Biochemist: A phenylalanine lies among helices at this site on a hemerythrin-like domain-containing protein from Rhodospirillales.

The target sequence is MTEIIWQDWFEVGHERIDSEHKTFFDILKAIDFDIRHGTDKMRVLRVMNELRLYTYFHFISEENLMEDCSYPDIKEHRRGHKIILETMDEYIADIRSGIDRFDELLTFLYGWFCGHTVNEDSKLSQYIKTTATT

Our 89-residue minibinder starts as DDDDDDDDDDDIEERVEDMHDDLERLLDDIESSPPITKEQYASFADDFFLKAAKLHRAIRRLVRNREFRRRSKRRLDRYIKLVARFKNQ

Backbone model:
């Protein structure tokens, strides 16, 4: 199991994005804690559904910021967001059917988040700052 | 010809094996040259996890052979665990 620890370098310098990333991370950590402490599977699945819905909200929030600043390649970002959400749905469906993939899903989401934060959201944050000063 | 559906399965499995090969090459790269900076790791992770998500989607949506699908999912989960070892560079 990969240890899920917030890192200061995850902050991208945009107040709304950073707040939403921290909330995403708090939910992810809560699920990890529940799994490690043997919490009832149905409760873990309810919180995973909460995370799934929050991830969708966060992606819409990012896409709205991209629209507002005319961010290049927004269609490619939307496609990537859809693929990640579908991946979450597939892991959750397997877990619901009795296949133990909890650790794999958490590891996937944490790893994806690390890459997404630095290469996607940081660029978006910088682009917004540049557009706002001009 | 209705029997062509089995040929389509072989093509799909070949495509999925190519996607596995791509991820395995990325794993070989990071194992040979572990990232030194946060930026190096993040660049690798962004590429790797998007490709992993695409492979996961292909396995679920396209692969009909149950045994191939199960093995592919296990291989993918193993890659993800290996990559997680480099997150704290």
């Amino acid at each position: 199991m990969t240890e899920i620890i917030w890192q200061d370098w995850f902050e991208v310098g945009h107040e709304r994005i950073d707040s939403e990333h921290k909330t995403f991370f708090d939910i992810l950590k809560a699920i990890d804690f529940d799994i490690r402490h043997g919490t009832d599977k149905m409760r873990v699945l309810r919180v995973m559904n909460e995370l799934r819905l929050y991830t969708y909200f966060h992606f819409i929030s990012e896409e709205n910021l991209m629209e507002d600043c005319s961010y290049p390649d927004i269609k490619e970002h939307r496609r990537g967001h859809k693929i990640i959400l579908e991946t979450m749905d597939e892991y959750i469906a397997d877990i619901r059917s009795g296949i133990d993939r909890f650790d794999e899903l958490l590891t996937f989401l944490y790893g994806w988040f690390c890459g997404h934060t630095v290469n996607e959201d940081s660029k978006l944050s910088q682009y917004i700052k540049t557009t706002a000063t001009t | 010809d209705d029997d062509d559906d089995d040929d389509d399965d072989d093509d799909i499995e070949e495509r999925v094996e190519d996607m596995h090969d791509d991820l395995e090459r990325l794993l070989d790269d990071i194992e040979s040259s572990p990232p030194i900076t946060k930026e190096q790791y993040a660049s690798f992770a962004d590429d790797f996890f998007l490709k992993a998500a695409k492979l996961h989607r292909a396995i679920r949506r396209l692969v009909r052979n149950r045994e191939f699908r199960r093995r592919s999912k296990r291989r993918l989960d193993r890659y993800i665990k290996l990559v997680a070892r480099f997150k704290n560079q």

How do they meet?

Structural biologist: Binder helices 2 and 3 cover that phenylalanine, target F108, with charged contacts alongside. Every structure and binding outcome here is computed, not measured.

Biochemist: Each variant faces the incumbent, the best design so far. With D77Q in the binder, is the complex more or less stable?

Structural biologist: About equally stable, as predicted. Aspartate bonds to target Y91 and R101 but sits near the like-charged E104. Glutamine gives up those bonds and hydrogen-bonds to E104, plausibly an even trade. The starting design stays.

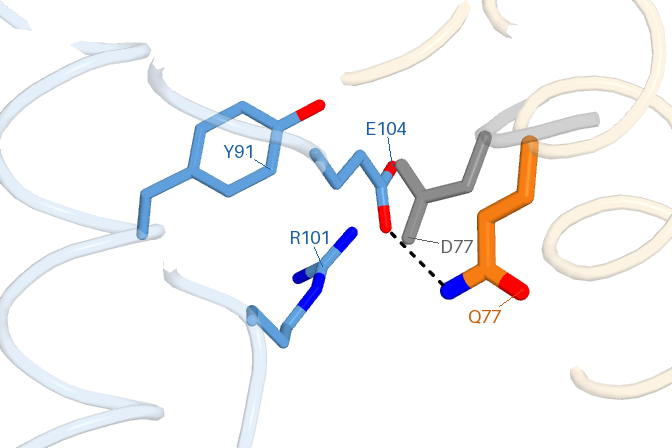
D77Q beside target Y91, R101 and E104, with the old side chain gray, the new orange and target residues blue. Here and below, any dashes link polar atoms that lie close in one sampled model; a bond that most other predictions lack is treated as absent in the text.

Biochemist: Is binding worse or better with D46N, F49M and H56P?

Structural biologist: Predicted to be far worse. The original residues touch target N119, F108 and Y91, respectively, and the variant cannot be placed reliably. Proline may disrupt helix 2, though no edit is isolated.

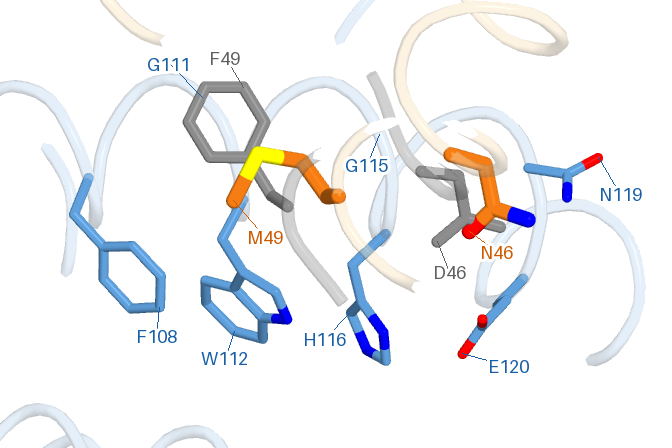
D46N and F49M near target F108, W112 and N119.

Biochemist: True or false: A42N, H56F and A84K together change binding very little.

Structural biologist: False; predicted binding deteriorates sharply, leaving no trustworthy arrangement. Phenylalanine cannot make the histidine's hydrogen bonds to target E90 and R101, and replacing the alanines might crowd target V118 and T107.

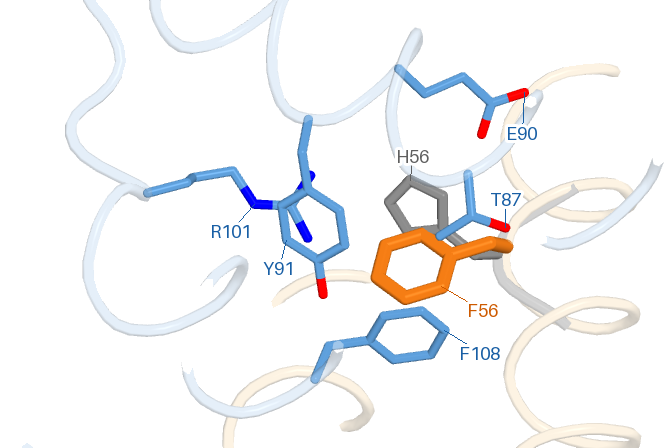
H56F overlaid on the incumbent's pose, near target E90, Y91 and R101.

Biochemist: Verdict on F49W?

Structural biologist: Detrimental, in the model. Binder F49, on helix 2, rests against target F108, G111 and W112. Tryptophan keeps these and reaches T107, but polar links to target E86, D94 and R101 disappear elsewhere. Perhaps the larger ring shifts the binder.

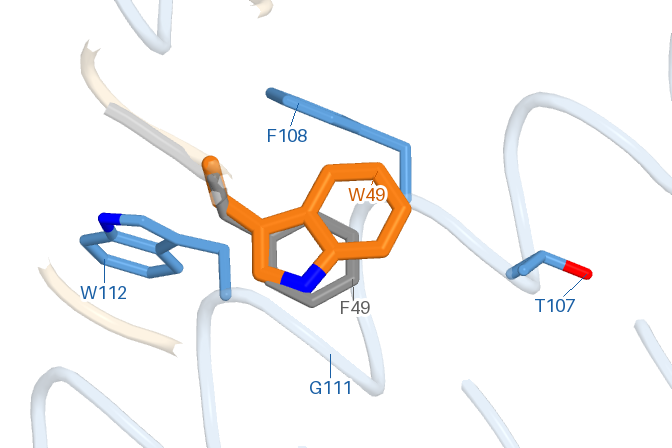
F49W against target T107, F108, G111 and W112.

Biochemist: Would A42E, A52P and D77R make the complex more or less stable?

Structural biologist: Much less stable, by prediction, with no dependable geometry. Proline may distort helix 2 near target F108, and arginine would face target R101 with a like charge where aspartate forms a salt bridge.

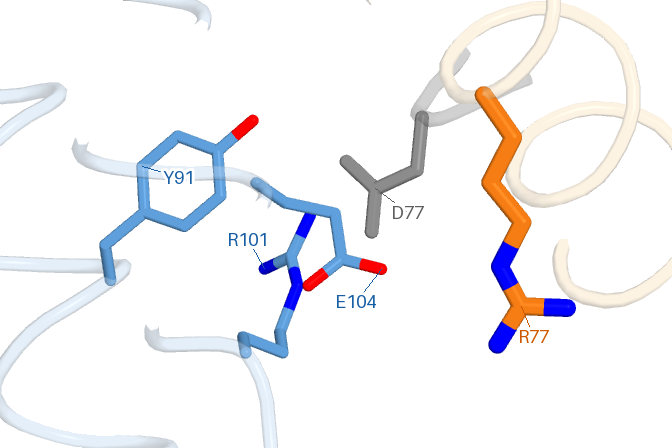
D77R superimposed on the incumbent's pose, beside target Y91, R101 and E104.

Biochemist: Worse or better with A52I, A53I and N88H?

Structural biologist: Far worse, as modelled. Binder A53 nestles against target F108 and A52 grazes it, so isoleucines may not fit. Without a credible placement, that remains a guess.

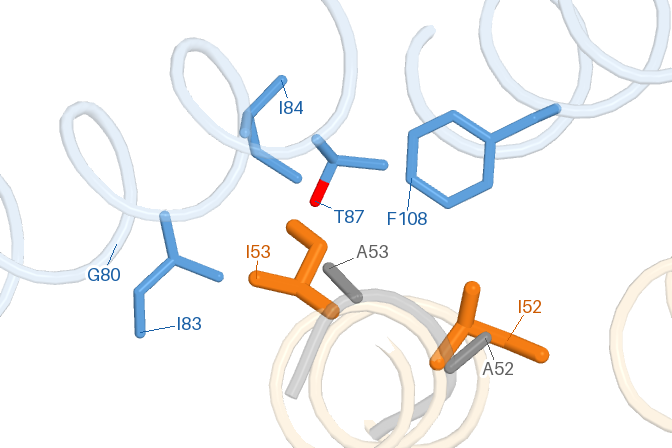
A52I and A53I laid onto the incumbent's pose, near target I83, T87 and F108.

Biochemist: True or false: A45G, F49H and D77R leave binding much the same.

Structural biologist: False; computed binding falls steeply, and the docking is uncertain. Histidine would bring polarity to target F108 and W112, glycine may loosen helix 2, and arginine could again repel target R101.

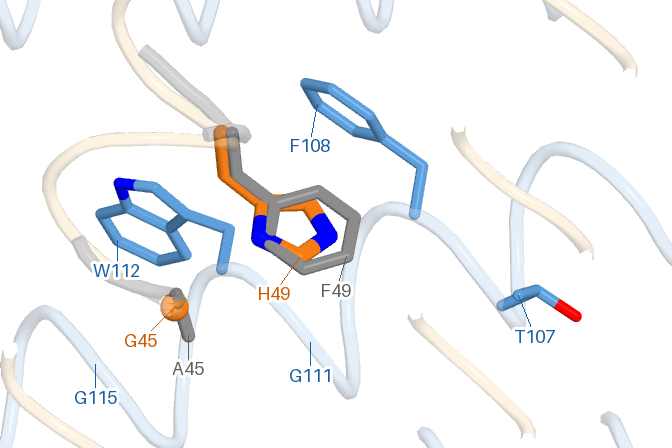
F49H and A45G near target F108, G111, W112 and G115.

Biochemist: Your verdict on K54Q?

Structural biologist: Neutral, by prediction. This helix 2 lysine leans on target I83, whereas glutamine only brushes it, suggesting the contact matters little. The starting design remains the incumbent.

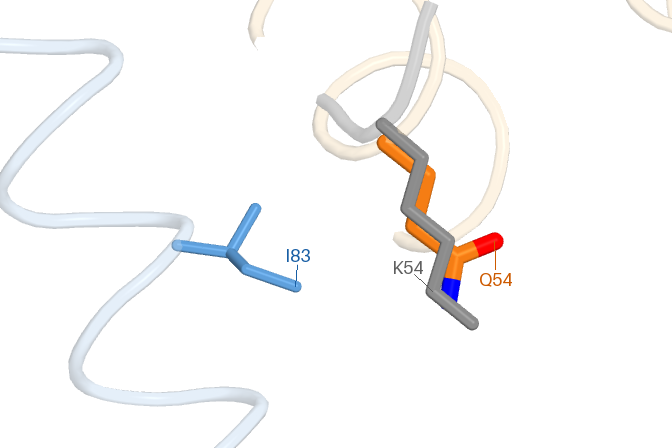
K54Q beside target I83.

Biochemist: If K87A goes in, is the complex more or less stable?

Structural biologist: Far more stable in the prediction, making this the new incumbent. On helix 3, lysine touches target T2, E3 and Y110. Alanine sits against target Y110 and C114, its backbone hydrogen-bonding to Q7. Binder N88 also gains hydrogen bonds to target Y110 and the E3 backbone. The small side chain probably lets the helix end settle closer.

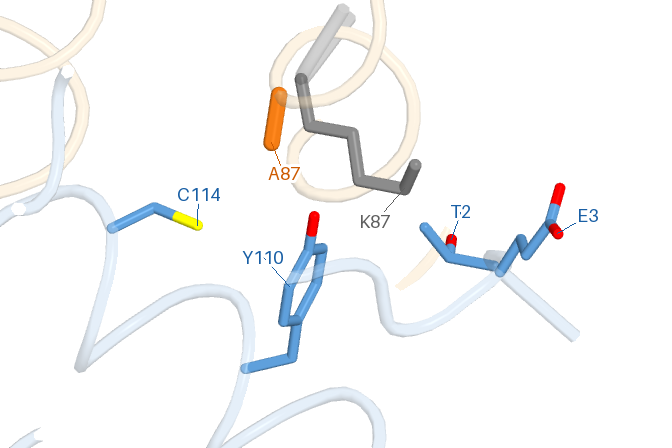
K87A among target T2, E3, Y110 and C114.

Biochemist: Is binding worse or better with K73Y, A84S and A87L?

Structural biologist: Predicted to be worse. Tyrosine trades a salt bridge with target D94 for contact with R101. Serine engages target T2, while leucine keeps alanine's packing partners but loses the bond to target Q7. The blame cannot be apportioned.

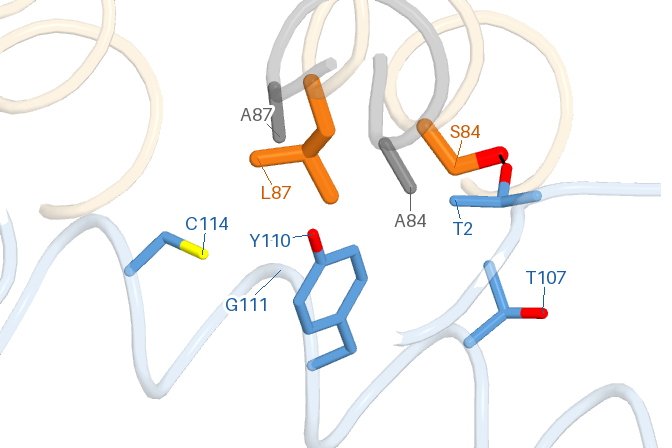
A87L and A84S near target T2, Y110 and C114.

Biochemist: True or false: Y41L changes binding very little.

Structural biologist: False; modelled binding deteriorates. This helix 2 tyrosine only skims target W9 and C114, and leucine makes no lasting contact. Binder A87 also loses target Y110, and binder N88 its bond to target Q7, so the ring may support that corner indirectly.

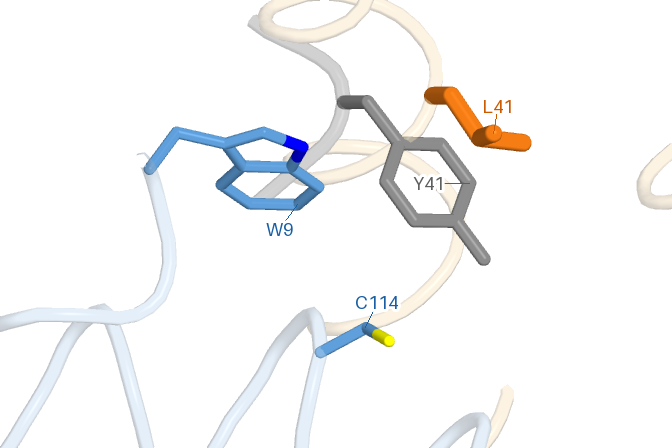
Y41L near target W9 and C114.

Biochemist: Verdict on K38Y, R60N and R85L?

Structural biologist: Neutral, as computed, so the incumbent stays. Binder positions 38 and 60 still touch target W9 and E90, respectively, and position 85 has little contact to lose.

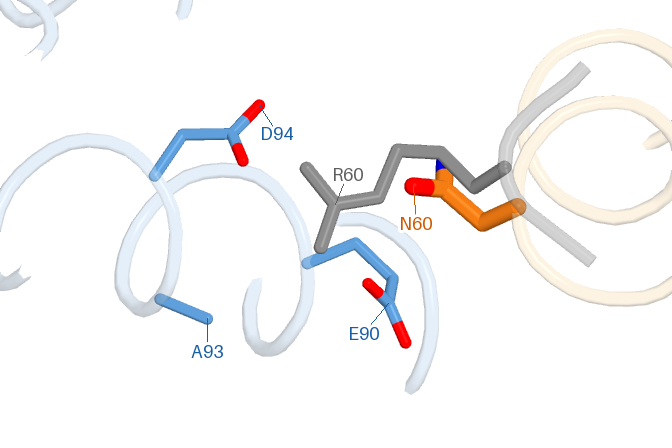
R60N beside target E90, A93 and D94.

Biochemist: Would E39Q, H56Y and K73F leave the complex more or less stable?

Structural biologist: More stable, by prediction, and all three join the incumbent. Glutamine adds a hydrogen bond to target N119. Tyrosine keeps histidine's packing against target E90 and Y91 and its bond to R101, but bonds to D94 instead of E90. Phenylalanine surrenders the salt bridge to target D94 and lies against R101, removing a like-charge pairing. Any of these could contribute.

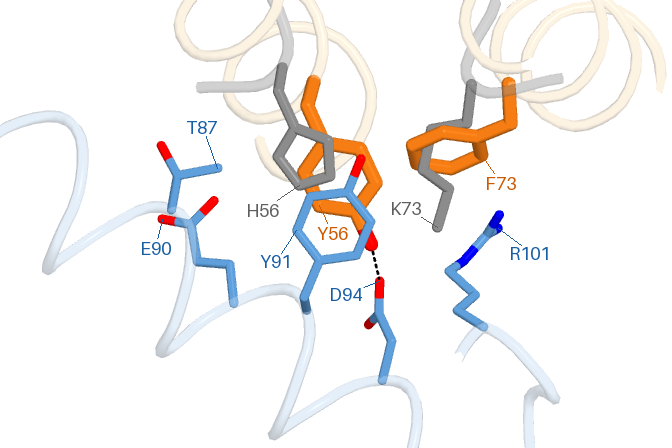
H56Y and K73F among target E90, Y91, D94 and R101.

Biochemist: Worse or better with F49Y, R61E and N88L?

Structural biologist: Far worse, in the model. Glutamate turns a salt bridge with target E90 into likely repulsion, and leucine forfeits hydrogen bonds to target E3, Q7 and Y110. Tyrosine keeps phenylalanine's neighbours, though burying its hydroxyl might cost something.

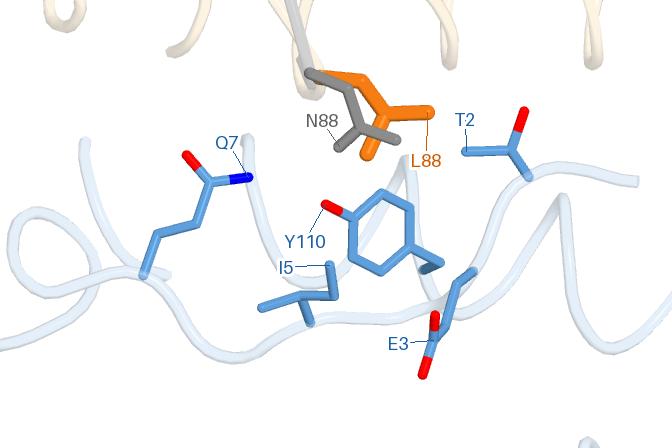
N88L near target T2, E3, Q7 and Y110.

Biochemist: True or false: K81E makes little difference to binding.

Structural biologist: True, as predicted, so it is not kept. On helix 3, a salt bridge to target D103 gives way to contact with M1 and hydrogen bonds to T2, apparently a balanced exchange.

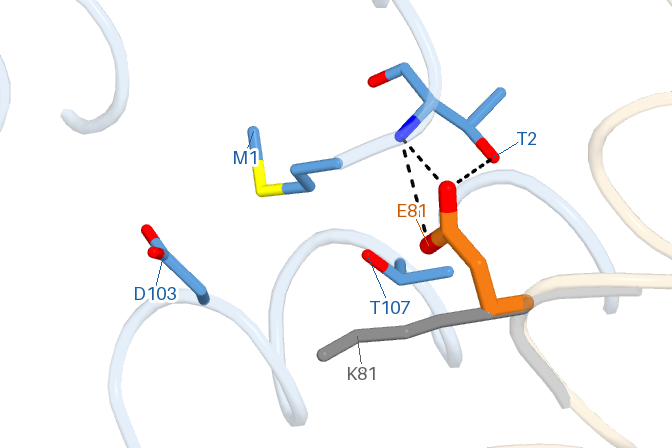
K81E near target M1, T2 and D103.

Biochemist: Verdict on D46S, R60N and R85T?

Structural biologist: Neutral in the model, and the incumbent holds. Serine replaces a like-charge approach to target E120 with a hydrogen bond, while asparagine loses the salt bridge to target D94. These may cancel, and position 85 stays peripheral.

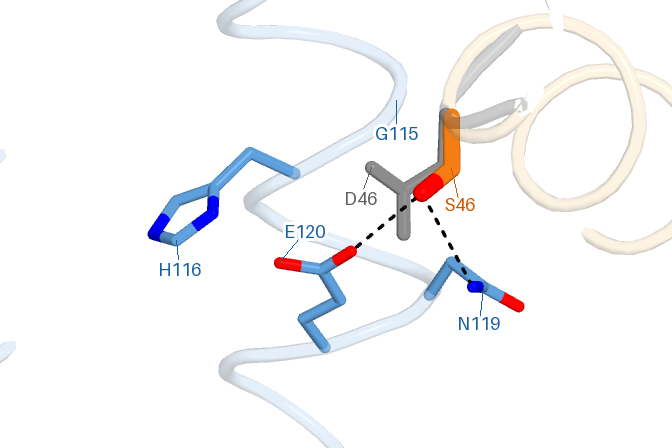
D46S beside target G115, H116, N119 and E120.

Biochemist: Which design is best overall?

Structural biologist: The one carrying E39Q, H56Y, K73F and K87A, predicted to bind far better than the start, with a confidently modelled interface.

Its sequence is DDDDDDDDDDDIEERVEDMHDDLERLLDDIESSPPITKQQYASFADDFFLKAAKLYRAIRRLVRNREFRRRSFRRLDRYIKLVARFANQ

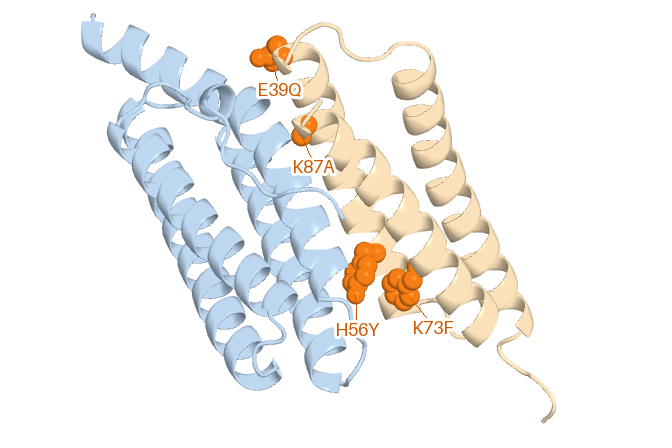
The final complex, target pale blue and binder pale orange, with side chains that differ from the start as orange spheres.

Biochemist: What does this target want from a binder?

Structural biologist: The predictions favor a nonpolar centre, with binder F49, A53 and I80 around target F108. Near target Y110, they favor a small residue at binder 87, the clearest single gain, beside the hydrogen-bonding binder N88. Tyrosine beats leucine at binder 41, near target W9. Aromatics at binder 56 and 73 around target R101 are favored as a package with binder Q39, and binder arginines complement target E86, E90 and D94.

Binder positions 54, 77 and 81 each tolerate a polar swap. The predictions argue against tryptophan at binder 49 and, less certainly because those edits come in groups, against prolines in helix 2, bulk at 52 and 53, arginine at 77, glutamate at 61 and leucine at 88.